# Fitting a minibinder to the strands of a phosphopantetheinyl transferase domain

The surface covered by this 90-residue minibinder was a stretch of β-strands and adjoining loops, with exposed backbone, small polar residues and hydrophobic side chains. It belonged to a 4'-phosphopantetheinyl transferase domain-containing protein from Cyanobacteriota. All structures and outcomes described here were predicted by computation, and none was measured.

Target sequence: MTDKSWKFYNPTSDRTLTLVEVDSLPAIDEERYFTLAERNSFERGERRLQHLGGRLAAKQSILSYMPELSHQDVEIRRLPCGAPAVAFSPRGQITAADVGFGEWLLSISHTSRYAAAWAIGKHN

Starting binder: MKSKDLEGFTRKDFEKILKRLKEKGASSSESSSEEAPVFLFRDGGLPPRIIPMLYEKVSDDKYRVKIKMLETEEDFEEIVKLVEEVREER

This is the structural model for those sequences.
Amino acid sequence: MTDKSWKFYNPTSDRTLTLVEVDSLPAIDEERYFTLAERNSFERGERRLQHLGGRLAAKQSILSYMPELSHQDVEIRRLPCGAPAVAFSPRGQITAADVGFGEWLLSISHTSRYAAAWAIGKHN
Amino acid sequence: MKSKDLEGFTRKDFEKILKRLKEKGASSSESSSEEAPVFLFRDGGLPPRIIPMLYEKVSDDKYRVKIKMLETEEDFEEIVKLVEEVREER
Repeated sequence: MTDKSWKFYNPTSDRTLTLVEVDSLPAIDEERYFTLAERNSFERGERRLQHLGGRLAAKQSILSYMPELSHQDVEIRRLPCGAPAVAFSPRGQITAADVGFGEWLLSISHTSRYAAAWAIGKHN
Repeated sequence: MKSKDLEGFTRKDFEKILKRLKEKGASSSESSSEEAPVFLFRDGGLPPRIIPMLYEKVSDDKYRVKIKMLETEEDFEEIVKLVEEVREER
């Protein structure tokens, strides 16, 4: 398998907070790292890479809880109010239920150079 | 590692905190709920400076702000003071 072309950093040892380097994203394999729905939702323009990086950071943080899943198993959506939300593939739903997570808290932010996300899985 | 729990905030207090952080040049996060984690970037460093913050509901319109320093002290104390000042203005 080809190595990934993008870079990230986890400031905490539990890897639940992820920063993605925006400048590492132009060559990213979007079909590998994003679902079709996510790719169809990407904005055009100067902030496209920052928004793409934010989703990638969020997916990476969620995968830290369930490392057996792939980026295709985790989908980041925007609710009509603008808030980020997490959806899982059928495999992802089973895995999350098995580890006991019933709700996900998610925050996404970016600057000109970094996109970042912090994910907290809450047990039911 | 330094951390601080601050009690006695309303939802409007949190809105003020976020507005003031943005005014000081910090990025803000978009969150999935009112209890979602929040964190602060500061431009000008590599890697950027991060202060994780969580706004935790205790009861109806009563919240705790939890702040944790991960990498640097210089912004941690400034953020703690800013958060305390918002509470004291009521």

Each candidate was made from the best design so far, called the reference, and compared with it.

## The loop and strand along the target's backbone

The first candidate combined S28E, S32N, E35L and P52R. Binder S28 and S32 had hydrogen-bonded to target S109 and L106 respectively, E35 had formed a salt bridge with target K122, and P52 had rested on target W118. Predicted binding was greatly improved, and this became the reference.

N32 kept the L106 bonds and added one to the backbone of target W104, while R52 reached target L17 as well as W118. E28 made only light contact, and L35 had no steady partner. The binder's strand also appeared to slide, with V38 and L40 taking over much of the surface that F39 and F41 had covered. No single mutation could be given the credit.

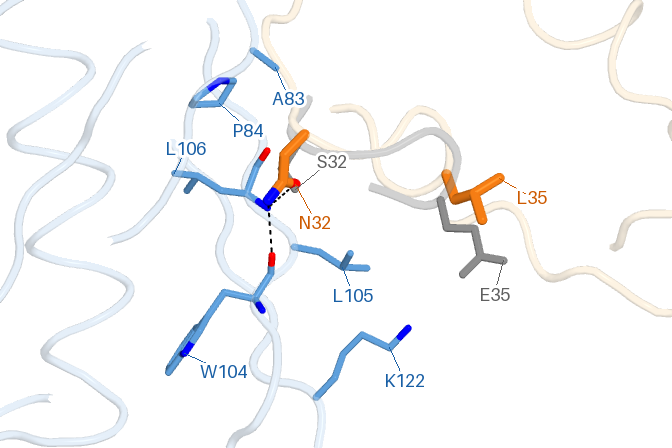
S32N and E35L are shown near target W104, L105, L106 and K122, with old side chains gray, new ones orange and target residues blue. Only one of the repeated predictions is pictured each time, with dashes for its possible hydrogen bonds; the text counts only contacts that most of the models share.

Next came P37T, V38S, L46D and L54W. Binder V38 had lain against target S107 and I108, and L46 against target Y114, while P37 and L54 had grazed target W118. The modelled interaction got weaker. S38 hydrogen-bonded to S107, D46 did so to Y114, and W54 leaned on W118. The new bonds may not have repaid the cost of taking polar groups out of water, though the tryptophan could also have been responsible.

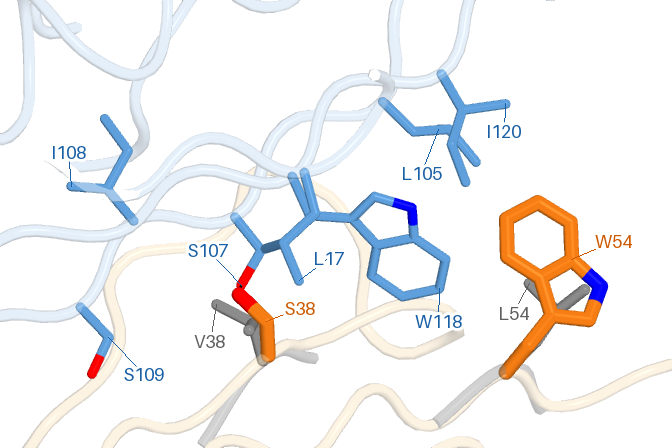
V38S and L54W are shown with target S107, I108, W118 and I120.

## The T111 loop and the W118 patch

R42E changed a binder arginine that had only brushed target T111. Predicted affinity was lower. E42 formed hydrogen bonds with target T111 and S112, while binder K68 lost its contact with target W118. These contacts did not clearly explain the decline.

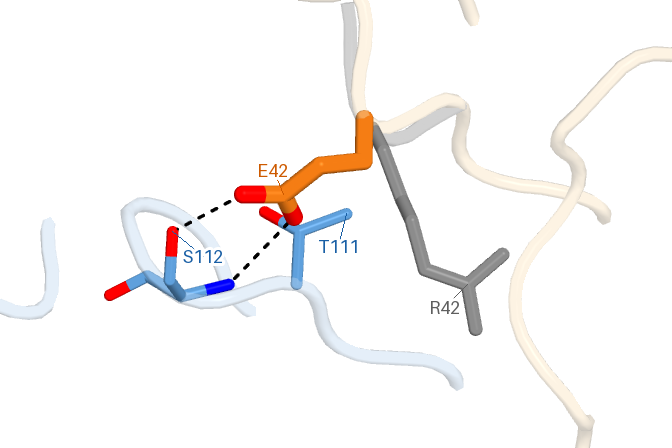
R42E is shown beside target T111 and S112.

L54W was then tested alone, replacing a leucine at the fringe of target W118 and I120. It was predicted to be very damaging. W54 settled against W118, but binder K68 left that ring, and binder S27 lost its bond to the backbone of target H110. The bulky indole may have won its contact by displacing others.

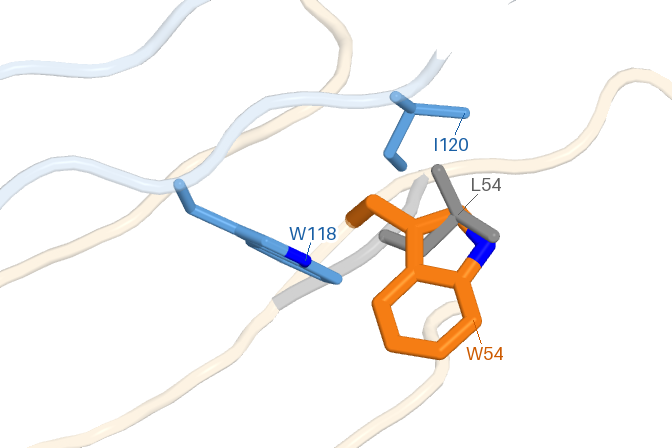
L54W is shown with target W118 and I120.

## The surface around S109, Y114 and L19

Another candidate carried S27D, A36S, L40N and L70K. Binder S27 and A36 had hydrogen-bonded to target H110 and S107 respectively, and L70 had touched target P11. L40 had nestled among target S109, H110, T111, Y114, A115 and A116. This was a far poorer predicted binder, and it could not be placed reliably on the target, so its contacts were unknown. Putting a polar amide in the leucine's site was a plausible cause, but was not isolated.

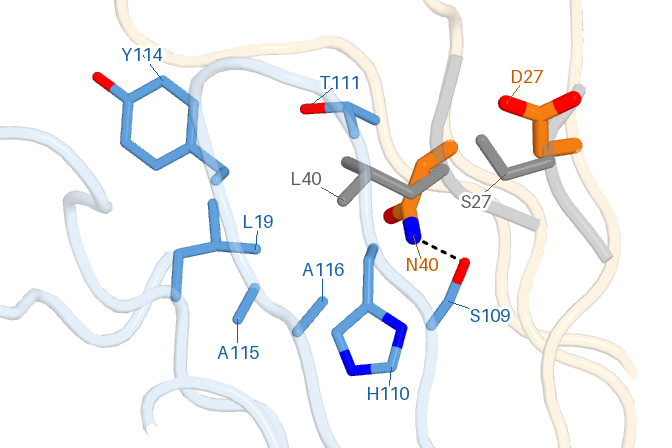
L40N and S27D are shown with target S109, H110, T111, Y114 and A116.

R42K, G45N, R52A and L70D followed. Binder R52 had spanned target L17 and W118, L70 had met target P11, and R42 and G45 had skimmed the target's T111 to Y114 segment. Predicted binding was reduced. A52 still touched W118 but fell short of L17, D70 moved to target T12, and K42 and N45 made little or no contact. Arginine's long aliphatic stem may have been a useful hydrophobic bridge.

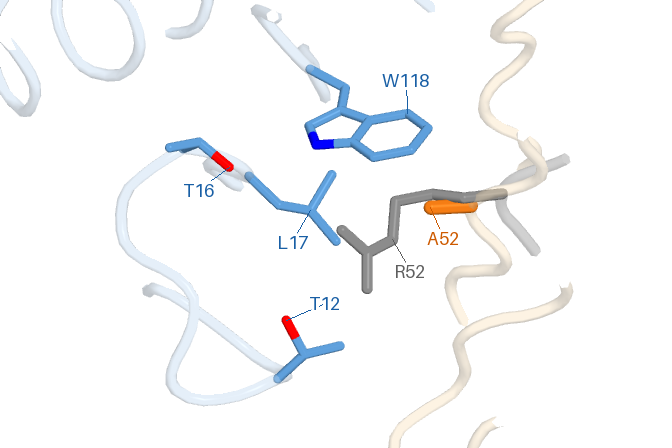
R52A is shown with target T12, T16, L17 and W118.

P48F and L70G altered a binder proline that had sat on target L19 and Y114, and the leucine beside target P11. The pair lowered predicted affinity. F48 kept the proline's partners, whereas G70 scarcely reached target T12. A new salt bridge from binder R52 to target D14 evidently did not compensate. Both mutations may have loosened their loops, since proline restricts a backbone and glycine frees it.

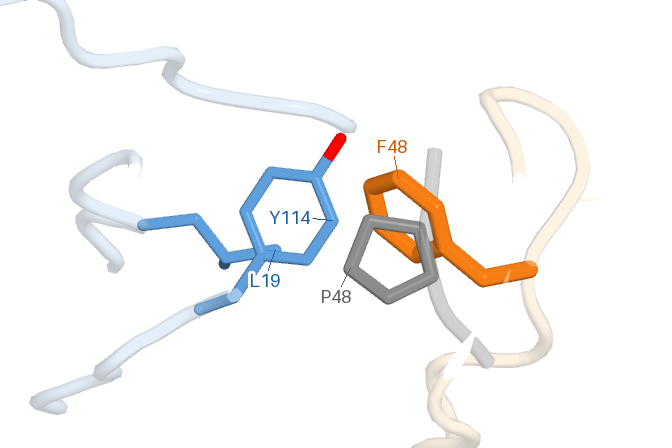
P48F is shown against target L19 and Y114.

In L40I with P48L, both positions stayed hydrophobic. Binder L40 had filled the site between target S109 and A116, and P48 had covered target L19 and Y114. The modelled interaction got much weaker. L48 retained both partners, but I40 no longer reached target S109 or H110, and binder L46 came off Y114. Isoleucine branches closer to the backbone than leucine, which may have spoiled the fit, although losing the proline could have contributed.

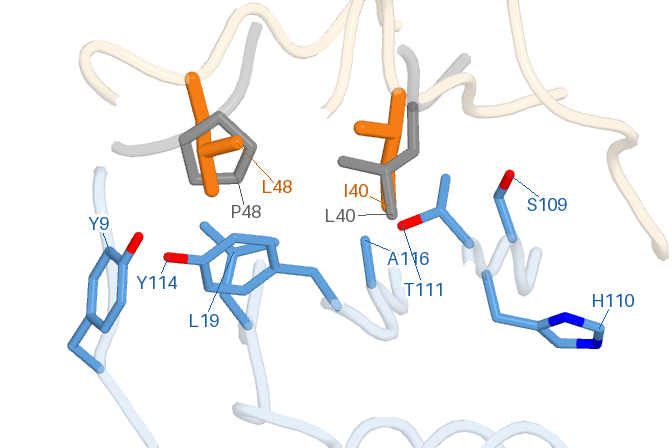
L40I and P48L are shown with target L19, S109, H110, Y114 and A116.

A36S, L40Y, F41L and G45F were made together. Binder A36 had bonded through its backbone to target S107, L40 had occupied its usual site, and F41 and G45 had lightly touched target T111 and Y114 respectively. Predicted binding was sharply reduced. Y40 had no stable contact, and L41 took its place against target S109, H110, T111 and A116. S36 lost the S107 bond, and F45 stayed marginal. Tyrosine was probably too large for the site, forcing the strand to rearrange.

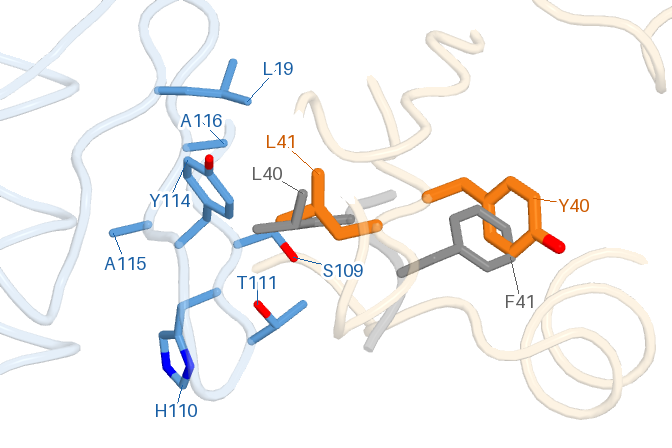
L40Y and F41L are shown with target S109, H110, T111 and A116.

## The flanks of the binder's strand

S33A and G44D changed two binder loops. S33 had made glancing contact with target L105, and the backbone of G44 had hydrogen-bonded to target R113. The result was a poorer predicted binder. A33 remained peripheral, while D44 lost the bond and formed no salt bridge with R113 despite its opposite charge. The turn may have needed a backbone shape that glycine adopts more easily.

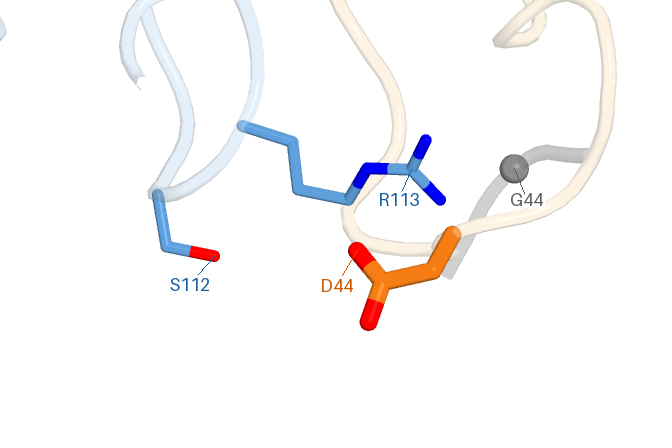
G44D is shown near target S112 and R113, with the old binder laid onto the new pose.

P37F replaced a proline in the binder's strand that had grazed target S107 and W118. The mutation was predicted to be advantageous and was carried forward. F37 itself touched those residues just as lightly. However, binder E30 and N32 gained contact with target P84, and the E30 backbone bonded to S107, while binder S31 and A36 lost hydrogen bonds. The benefit was probably indirect, with removal of the proline letting the preceding loop settle differently.

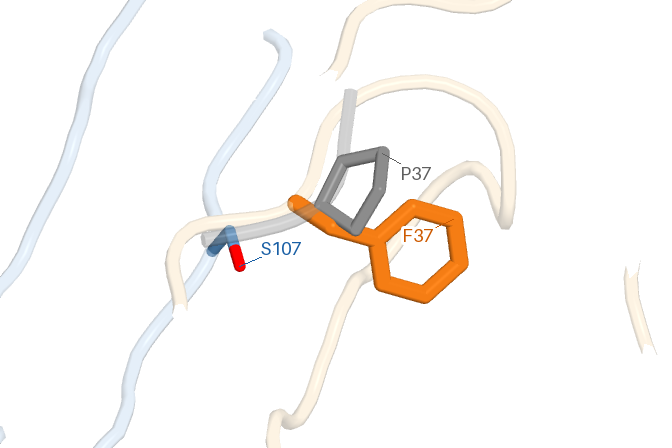
P37F is shown beside target S107.

The new reference received S31G, P48E, I50L and L70I. Binder P48 had rested on target L19 and Y114, I50 on target L17 and L19, and L70 on target P11 and T12. S31 had hovered near target P84 and L106. Predicted affinity was far lower. E48 gained a salt bridge with target R113 and a hydrogen bond to target T111, but neither it nor L50 held L19. I70 kept only P11, G31 stayed marginal, and binder E30 lost its recent gains. Uncovering the hydrophobic L19 was a likely part of the cost.

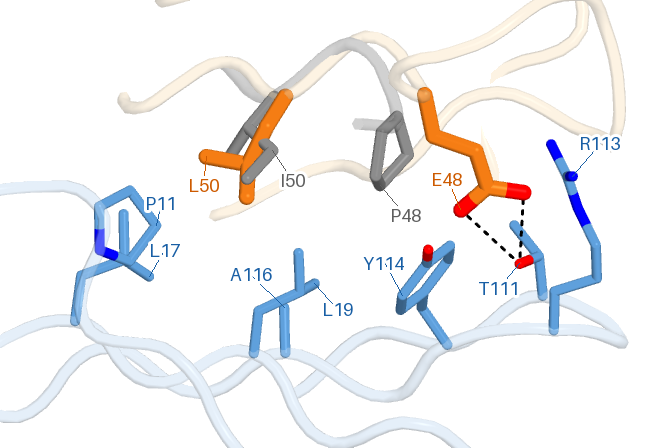
P48E and I50L are shown with target L17, L19, T111, R113 and Y114.

S27A was paired with L35E. Binder S27 had hydrogen-bonded to the backbone of target H110, and L35 had lacked a steady partner. The modelled interaction got stronger, making this candidate the reference. A27 only skimmed target S109 to T111, while E35 lay against target L105 and restored the original salt bridge with K122. That bridge was a plausible source of the gain, which would suggest that the first candidate had improved despite E35L, but neither mutation was tested alone.

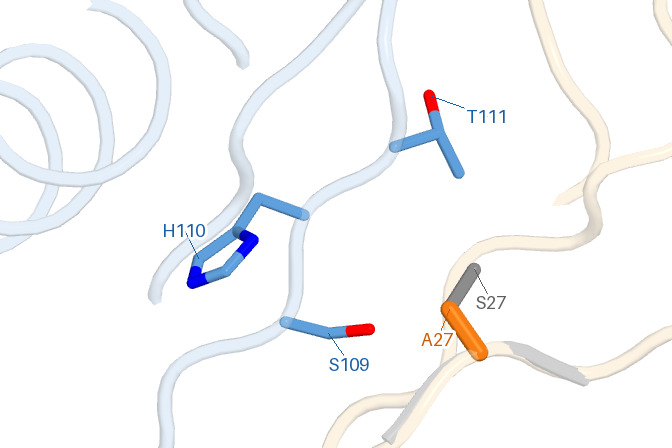
S27A is shown with target S109, H110 and T111.

## Across the target's strands from L105 to W118

L40Y and R52W placed aromatic rings where binder L40 had fitted between target S109 and A116, and where R52 had bridged target L17 and W118. The combination was predicted to be highly damaging. Y40 again made no lasting contact, losing a backbone bond to S109 as well, and W52 kept only W118. Every candidate that replaced L40 had fared much worse, which pointed to a need for leucine's size and shape, although each had carried other mutations.

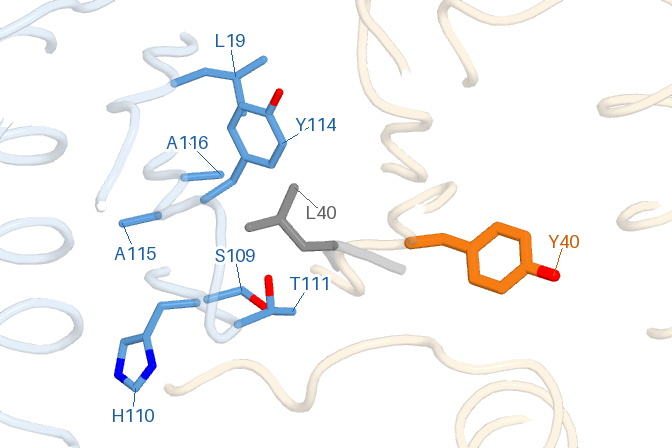
L40Y is shown with target S109, H110, T111, Y114 and A116.

N32V removed a binder amide that had bonded to the backbones of target W104 and L106 while lying against target P84 and L105. Predicted binding was essentially unchanged, and the reference was kept. V32 preserved the close packing and the backbone-to-backbone bond with L106. The side-chain bonds thus seemed dispensable, or were offset by valine's hydrophobic contact.

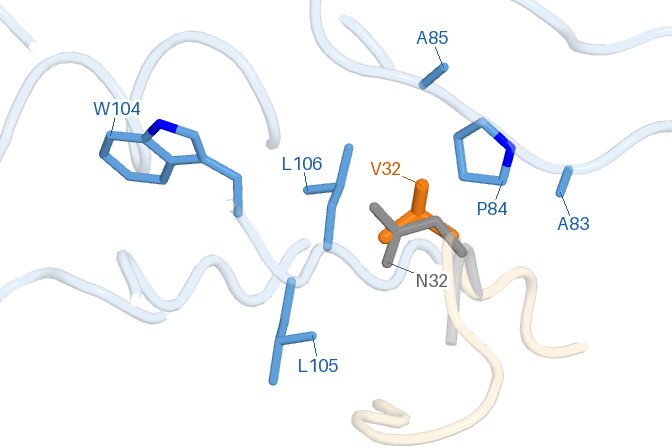
N32V is shown with target P84, W104, L105 and L106.

A36L enlarged a binder alanine that had touched target L105 and W118. It was predicted to be tolerated, with no clear gain, and was not kept. L36 additionally reached target L106, S107 and I120. There was apparently room for a larger side chain, but the contacts did not explain why filling it brought no benefit.

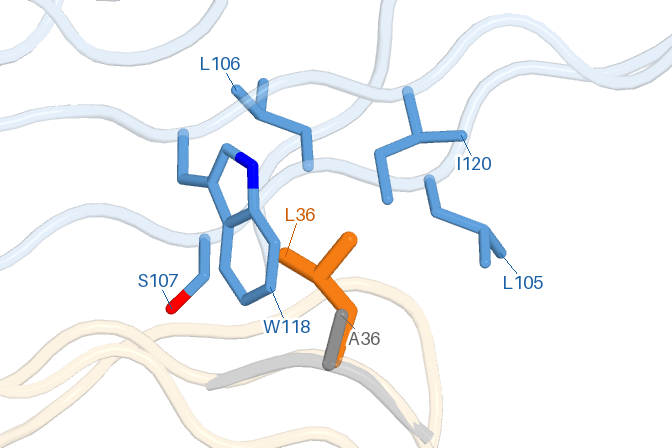
A36L is shown with target L105, L106, S107, W118 and I120.

F14Q was combined with R42E. Binder F14, in a helix, had made no regular contact with the target, and R42 had brushed target T111. Predicted affinity stayed about the same, so the reference stood. Q14 also had no steady partner, and E42 rested on T111 without its earlier hydrogen bonds. Since R42E alone had been unfavorable in an earlier reference, its effect seemed to depend on the surrounding sequence.

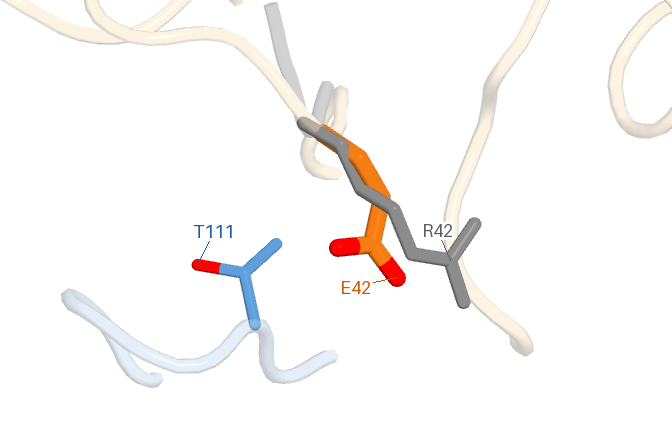
R42E is shown next to target T111.

## The interface as a whole

The best design came from the S27A and L35E candidate, and differed from the start by S27A, S28E, S32N, P37F and P52R. It was a far better predicted binder than the starting design, with a confidently modelled interface.

Final binder: MKSKDLEGFTRKDFEKILKRLKEKGAAESESNSEEAFVFLFRDGGLPPRIIRMLYEKVSDDKYRVKIKMLETEEDFEEIVKLVEEVREER

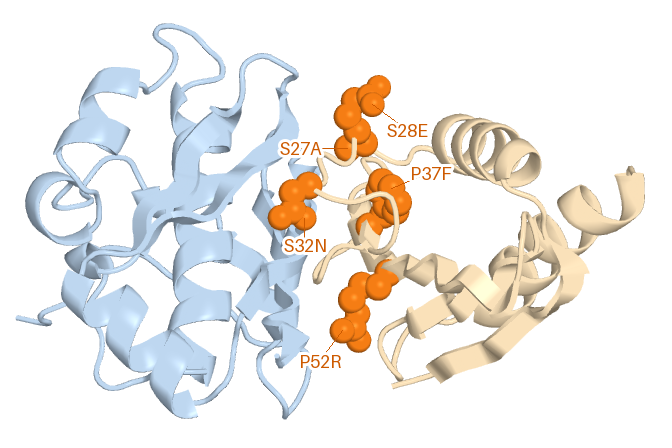
The final complex is shown with the target pale blue, the binder pale orange and the side chains that differ from the start as orange spheres.

The predictions favored a binder that ran along target L106 to S109, held by backbone hydrogen bonds from binder positions 28, 30, 32, 38 and 40. Leucine at 40 appeared to be the central anchor, supported by valine at 38. Binder L46, P48 and I50 provided hydrophobic cover for target Y114, L19 and L17, and the long R52 linked target L17 to W118. Glutamates at 30 and 35 paired with target R78 and K122. Phenylalanine was preferred to proline at 37, while position 32 accepted valine and 36 accepted leucine.

The predictions disfavored tryptophan at binder position 54 and, on the less direct evidence of combined mutations, polar, β-branched or aromatic replacements for L40 and the loss of P48 or G44. New polar contacts around target T111 to Y114 never came with a predicted gain, so the preferred design kept its backbone pairing and closely fitted hydrophobic side chains intact.